Designing a minibinder against an EthD domain-containing protein

The target was an EthD domain-containing protein from Sphingomonadaceae, possibly one domain of a longer chain. Its site combined helical surfaces with neighbouring loops.

Target sequence: MFSLFLTFVHPDAARRLSVREHDRVAALVRSVPGLHRAHLFTPDIARDRYFDDGPSPMLTLQLYFPQLQTLEAAAAEGGALASLFGGLFPSLAAAEVEQQAMWTRPFATPASDMPDDITPCSYLVHYPGQPEDLSVWLRYYFANHARIMGTFPGVLEVEVFSCVDWVSQLPARHVAYFQRNRIMFESAAALEGALNSPVREEMKADRALFPPFSGTNIHFPMATDTVFGPRFAPFARGDA

Starting binder, 66 residues: DDDDIELIFLNVYPDNDGNSLLAMIIFKYKGYTFFVFVYKYDGDIYFIIYIFDDDSDNKYKFIIKV

Predicted complex (target, then binder):
Amino acid sequence: MFSLFLTFVHPDAARRLSVREHDRVAALVRSVPGLHRAHLFTPDIARDRYFDDGPSPMLTLQLYFPQLQTLEAAAAEGGALASLFGGLFPSLAAAEVEQQAMWTRPFATPASDMPDDITPCSYLVHYPGQPEDLSVWLRYYFANHARIMGTFPGVLEVEVFSCVDWVSQLPARHVAYFQRNRIMFESAAALEGALNSPVREEMKADRALFPPFSGTNIHFPMATDTVFGPRFAPFARGDA
Amino acid sequence: DDDDIELIFLNVYPDNDGNSLLAMIIFKYKGYTFFVFVYKYDGDIYFIIYIFDDDSDNKYKFIIKV
């Protein structure tokens, strides 16, 4: 699936969405035509002994589309996502906004089902630099690093994202992270526990073997609220 | 007491052959904010209505097939 990332960076790093703003964003996002599902990511706390990349963004949206043209229609002038920028949300209006569409690659985890009644936490990781050879770098990452990610104790999901060419009319800055990834846990405490496990040391050792690339990688622990696109199956016929 | 509707957002979209959003309407009325989405889905027309209380965390959702 294609993932549209929208990241809202508020100038006040402590700023949070209100419950009402969060609910209204969720209602708007889940109503986007052709949306499969979306994640609303908000700041959370999970200590990583190797990295402190500062505060998480106030909001990151990840919107899943089966078709790229449907993603692009949502990001078009007058598309459903344009209403996020129309001043309906005071916290969003004050933020600097980044946008990027990417290809989503899921990786296997030991988890067979999602636990009920959890407040999931994701670790979002972004690579802003450039590899010397993108295909060589991605091949190594998919074959090695992503497999290790699937062995974190308690990991529920592993996704790795790569670039796609796409079009947008949203008033947000185009960014070109050459790779992003996301691992998800049942809580921020579960994520922190995983980051203190032996698998974290395997990840560090494998990172030293990456093919040549510039820049670093940036890590944000983020609480995860998942919403699904419109479903009309309960209504077989119209009632007046 | 005057019943003033404050229109916040209105857009009307082209109808296509597939599933599509036909209109998005957002307005305030009597301390509530309404999000109204008009969909064509599998040949039928649906209204998805969200009602948000402006003074609390209360919210409501309705789906109406036309």
């Amino acid at each position: 699936m294609f993932s549209l990332f929208l990241t809202f960076v508020h100038p006040d790093a402590a700023r949070r969405l209100s419950v009402r703003e969060h609910d209204r964003v969720a209602a708007l996002v889940r109503s986007v035509p052709g949306l499969h599902r979306a994640h609303l990511f908000t700041p959370d706390i999970a200590r990583d002994r190797y990295f402190d990349d500062g505060p998480s963004p106030m909001l990151t949206l990840q919107l899943y589309f089966p078709q790229l043209q449907t993603l692009e229609a949502a990001a078009a002038e007058g598309g459903a996502l344009a209403s996020l920028f129309g001043g309906l949300f005071p916290s969003l209006a004050a933020a600097e906004v980044e946008q990027q569409a990417m290809w989503t690659r899921p990786f296997a985890t030991p988890a067979s089902d999602m636990p009920d009644d959890i407040t999931p936490c994701s670790y979002l990781v972004h690579y802003p630099g450039q590899p010397e050879d993108l295909s060589v770098w991605l091949r190594y990452y998919f074959a090695n690093h992503a497999r290790i990610m699937g062995t974190f104790p308690g990991v529920l999901e592993v996704e790795v994202f790569s670039c796609v060419d796409w079009v947008s009319q949203l008033p947000a800055r185009h960014v070109a992270y050459f790779q992003r990834n996301r691992i998800m846990f049942e809580s921020a405490a579960a994520l922190e526990g995983a980051l203190n496990s032996p698998v974290r040391e395997e990840m560090k050792a494998d990172r030293a073997l990456f093919p040549p690339f510039s820049g670093t990688n940036i890590h944000f622990p983020m609480a995860t609220d998942t919403v699904f696109g419109p479903r009309f199956a309960p209504f077989a016929r119209g009632d007046a | 007491d005057d019943d003033d509707i404050e229109l916040i957002f209105l857009n009307v979209y082209p109808d296509n052959d597939g599933n599509s959003l036909l209109a998005m309407i957002i307005f305030k009325y009597k301390g509530y904010t309404f999000f109204v989405f008009v969909y064509k889905y599998d040949g039928d027309i649906y209204f998805i209505i969200y009602i948000f209380d402006d003074d609390s965390d209360n919210k409501y959702k309705f789906i109406i097939k036309v």

The binder met this site with a five-stranded sheet. It faced the target's charged R20, D23 and R24, the small A27 and S31, the stretch from G78 to L88, and a loop bearing P230 and F232. All structures and binding changes here were computational predictions, not measurements. Each variant was built on the best design so far, the incumbent, and compared with it.

1. The first variant changed binder F to M at position 37 and Y to L at position 46. Predicted binding was sharply reduced. F37 had rested against the target's S31, and Y46 against its F232. The variant could not be placed reliably, so its contacts were unknown. Losing flat aromatic surfaces may have mattered, and the starting design stayed.

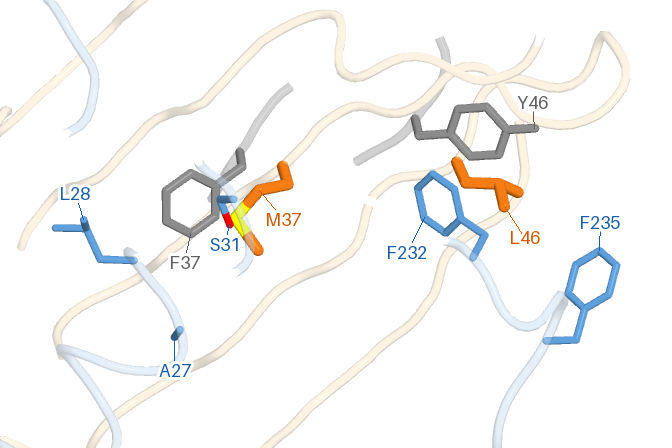
F to M at 37 and Y to L at 46 near target A27, L28, S31, F232 and F235, with old side chains gray, new ones orange and target residues blue. Only one of the repeated predictions is pictured each time, with dashes for its possible hydrogen bonds; the discussion ignores those that don't recur across predictions.

2. The edits were F to Y at position 9 and K to Y at position 59. Together they improved predicted binding. F9 had touched the target's S83, whereas Y9 lay against G79 and A80 and hydrogen-bonded to the G78 backbone, a bond that binder N11 lost. Y59 replaced a salt bridge to target D23 with a hydrogen bond. Tyrosine's pairing of ring and hydroxyl plausibly suited both spots, and both edits were carried forward.

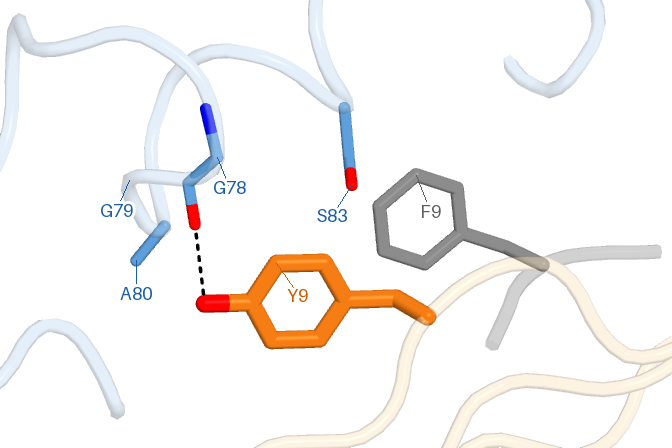
F to Y at 9 beside target G78, G79, A80 and S83.

3. With Y to L at position 9 and F to V at position 35, predicted binding was greatly reduced. Leucine could not supply Y9's hydrogen bond to target G78, and valine was probably too short to span R24, A27 and L88 as F35 had. No dependable pose emerged to test either idea, and the incumbent remained.

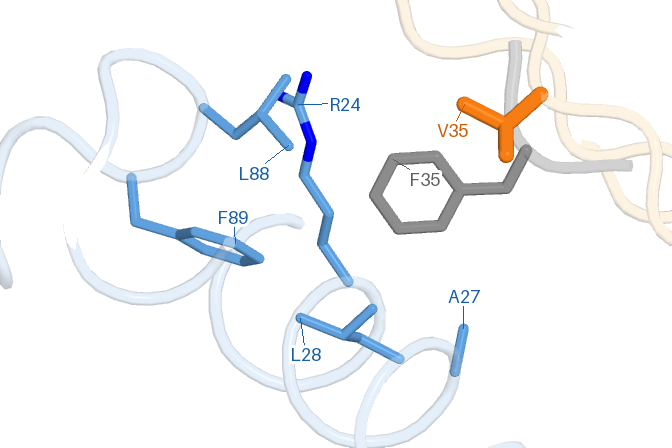
F to V at 35, overlaid on the earlier pose, with target R24, A27, L28, L88 and F89.

4. Next came F to M at position 35 and F to I at position 37. The pair reduced predicted binding heavily and was dropped. Both rings, on the binder's third strand, had covered the target helix from R24 to S31. The replacements were still hydrophobic, yet the model could not settle on a complex, suggesting that shape mattered too.

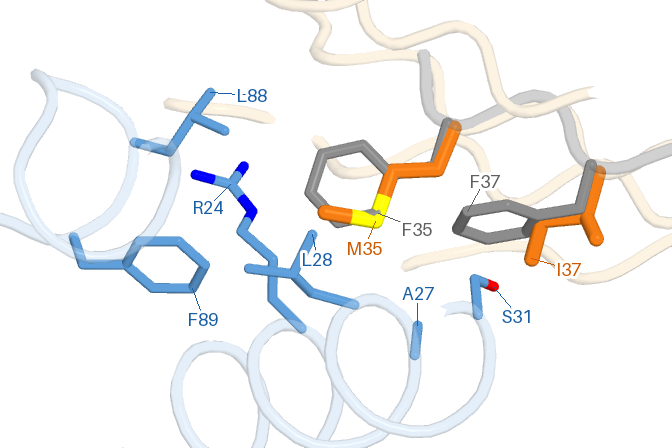
F to M at 35 and F to I at 37 opposite target R24, A27, L28, S31, L88 and F89.

5. This variant carried Y to Q at position 46 and D to E at position 57. A large reduction in predicted binding followed. In the incumbent, Y46 lay against target P234 and F235, and the loop residue D57 against R20. Glutamate kept the charge, while glutamine gave up an aromatic face, but without a trustworthy pose the cause stayed open. Neither edit was kept.

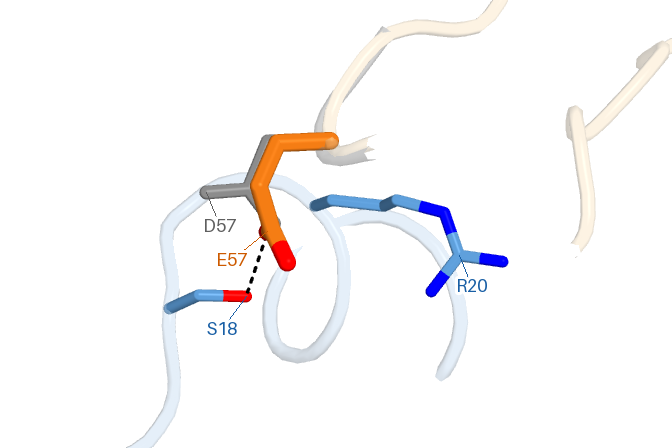
D to E at 57 near target S18 and R20.

6. The edits I to L at position 8 and Y to W at position 39 greatly improved predicted binding. L8 touched target L88, as I8 had. Y39 had hydrogen-bonded to target S31 and touched P230 and P234; W39 instead spread across S31, P33, P230 and F232. Its broad ring seemed to bridge helix and loops, although credit could not be separated from L8. The pose also shifted, moving binder Y9 onto S83 and L88 and restoring N11's bond to G78. This became the incumbent.

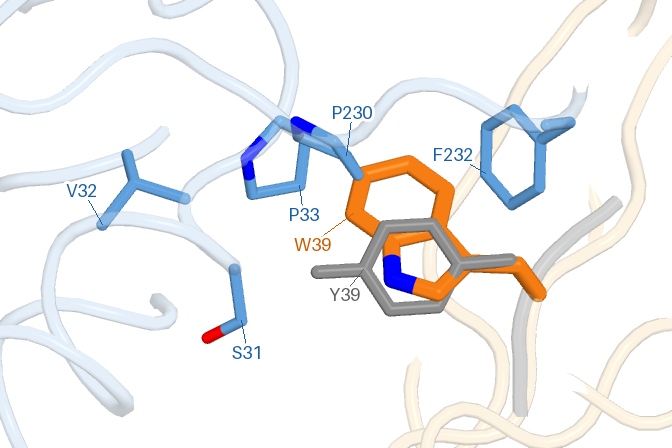
Y to W at 39 among target S31, V32, P33, P230 and F232, with the old binder overlaid on the new pose.

7. The variant combined F to V at position 37 with Y to L at position 41. Predicted binding was much reduced, and both edits were discarded. F37 had covered target A27, L28 and S31, while Y41 met F232. The smaller side chains may have left gaps, though the predicted complex was too uncertain to show them.

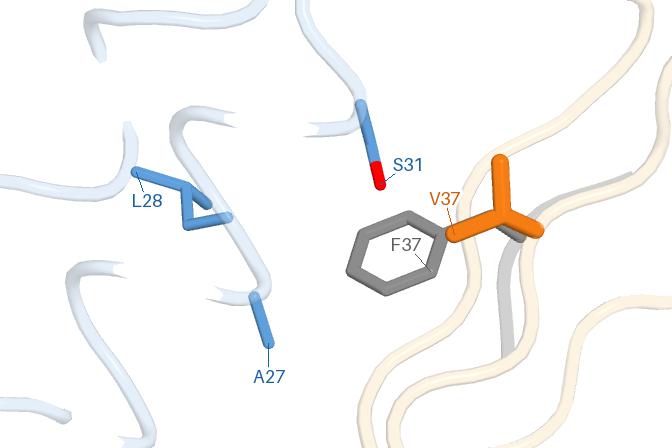
F to V at 37 facing target A27, L28 and S31.

8. Changing F to E at position 37 and F to Q at position 52 severely reduced predicted binding. F52 had lain along target D23, R24 and A27, where a ring could shelter the nonpolar stems of charged side chains. Glutamate at 37 would have brought charge to the largely nonpolar patch at A27 and L28. No credible placement was found, and the incumbent stood.

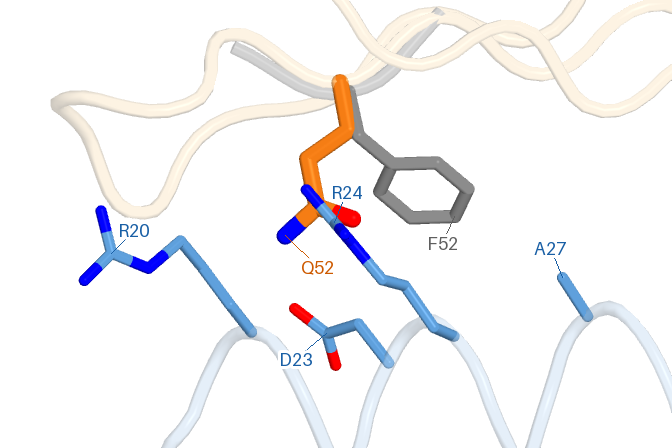
F to Q at 52, overlaid on the earlier pose, with target R20, D23, R24 and A27.

9. Here the edits were L to Q at position 21 and Y to P at position 59. Predicted binding was reduced by a wide margin. L21 had touched target P33, and Y59 had touched D23. Proline lacks a backbone NH and may have disrupted the binder's fifth strand, but the pose was left unresolved. The variant was set aside.

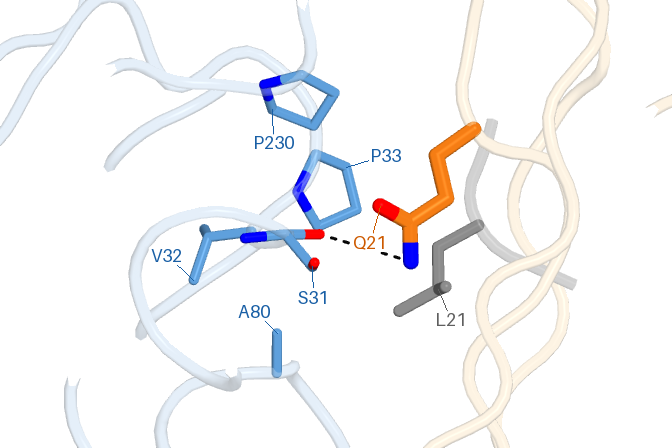
L to Q at 21 near target S31, V32, P33, A80 and P230.

10. M to L at position 24 came with Y to L at position 41. The result was strongly reduced predicted binding. Binder M24 had reached target L28 and S83, whereas the branched leucine only grazed S83. L41 touched F235 in place of F232, and binder Y46 also lost F232. Shorter reach at both positions was a plausible cause, and the incumbent was retained.

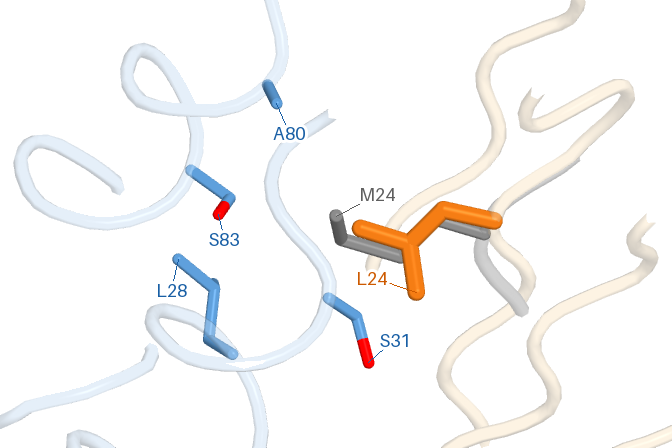
M to L at 24 beside target L28, S31, A80 and S83.

11. The variant introduced Y to F at position 13 and M to Q at position 24. Predicted binding was improved. F13 kept the tyrosine's contacts with target G79 and A80. Q24 traded methionine's packing against L28 and S83 for contact with A80 and hydrogen bonds to S31 and the A80 backbone. An amide both donates and accepts such bonds, which probably suited this spot, though it was not tested alone. Binder Y9 also gained a bond to the S83 backbone and contact with G86, and F35 reached L28. Both edits entered the incumbent.

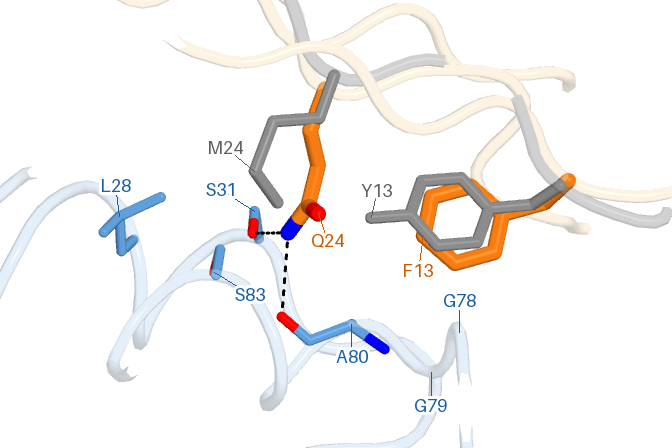
M to Q at 24 and Y to F at 13 with target L28, S31, G78, G79, A80 and S83.

12. After W to I at position 39 and D to E at position 54, predicted binding was steeply reduced. Isoleucine merely brushed target P230, giving up tryptophan's spread over S31, P33 and F232. E54 preserved both the salt bridge to target R24 and the backbone hydrogen bond to R20, so the missing ring was the likelier cause. The incumbent was unchanged.

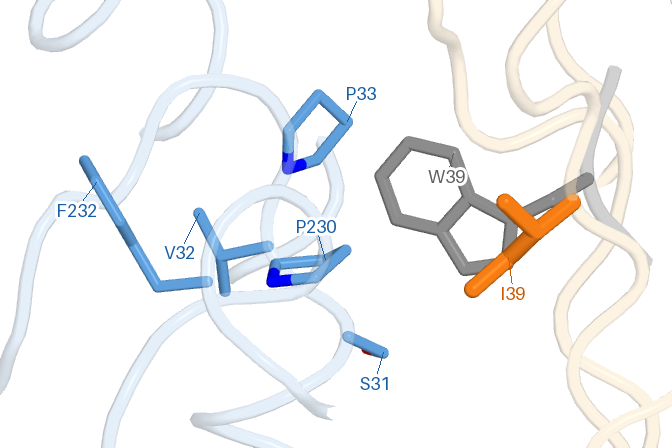
W to I at 39 among target S31, V32, P33, P230 and F232.

13. The edits were Q to E at position 24 and K to I at position 61. They reduced predicted binding substantially and were not adopted. Charged glutamate could not donate a hydrogen bond to the target's A80 backbone as glutamine could. Isoleucine removed a like-charge approach to target R30, but also a salt bridge to D239. With the placement uncertain, both explanations remained inferences.

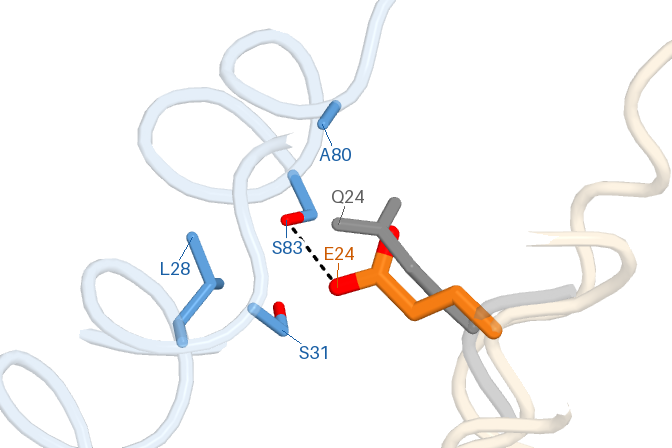
Q to E at 24 near target L28, S31, A80 and S83.

14. L to F at position 8 was paired with F to W at position 52. Predicted binding was greatly reduced. F8 still met target L88, while W52 kept D23 and R24 but exchanged A27 for R20. The pose shifted, and binder Y9 lost its bond to S83 and its contacts with G86 and L88. The added bulk may have displaced the sheet, and the incumbent held.

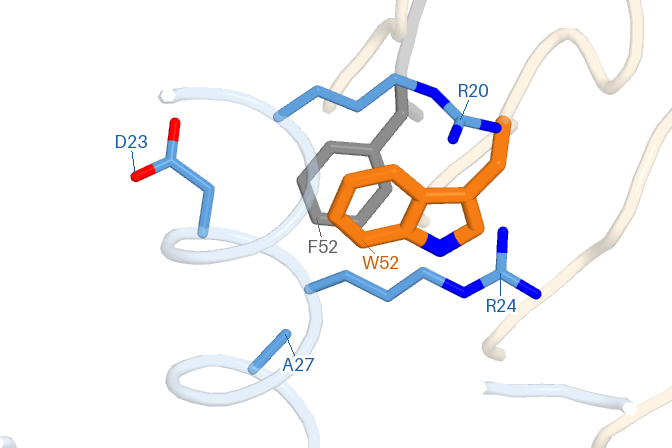
F to W at 52 along target R20, D23, R24 and A27.

15. This variant had L to Q at position 21 and Y to R at position 46. Predicted binding again showed a large reduction. Q21 kept target P33 and added a hydrogen bond to the S31 backbone, and R46 still touched F232. Elsewhere, binder Q24 lost its bond to S31, Y9 lost G86, and F35 lost L28. The contacts at the edited positions did not explain so large a fall, and the edits were dropped.

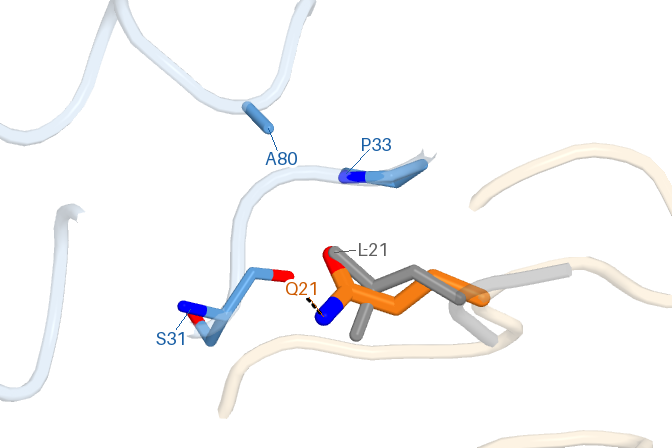
L to Q at 21 beside target S31, P33 and A80.

The best design was variant 11, with a confidently modelled interface and predicted binding far above the start. It carried L8, Y9, F13, Q24, W39 and Y59.

Final sequence: DDDDIELLYLNVFPDNDGNSLLAQIIFKYKGYTFFVFVWKYDGDIYFIIYIFDDDSDNYYKFIIKV

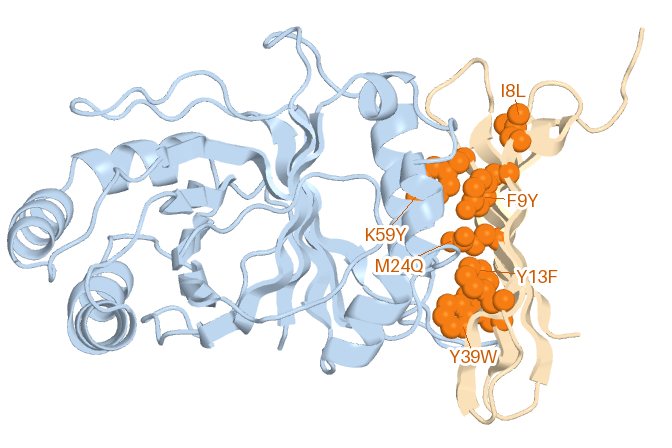
The final complex, with the target pale blue, the binder pale orange and the side chains that differ from the start as orange spheres.

Because edits came in pairs, the preferences at single positions were inferred. The predictions favored an aromatic binder face: phenylalanines at 35, 37 and 52 along the target helix from D23 to S31, tryptophan at 39 between that helix and the P230 loop, and tyrosines at 41 and 46 against F232. Toward target G78 to L88, they favored leucine at 8, tyrosine at 9, phenylalanine at 13 and a neutral, hydrogen-bonding glutamine at 24. The best design also kept binder L21 against target P33, Y59 against D23, and the salt bridges from D54 to R24, D57 to R20 and K61 to D239. The changes to avoid were swapping the interface rings for aliphatic or polar side chains, enlarging 8 and 52 together, and probably placing charge at 24 or proline in a strand.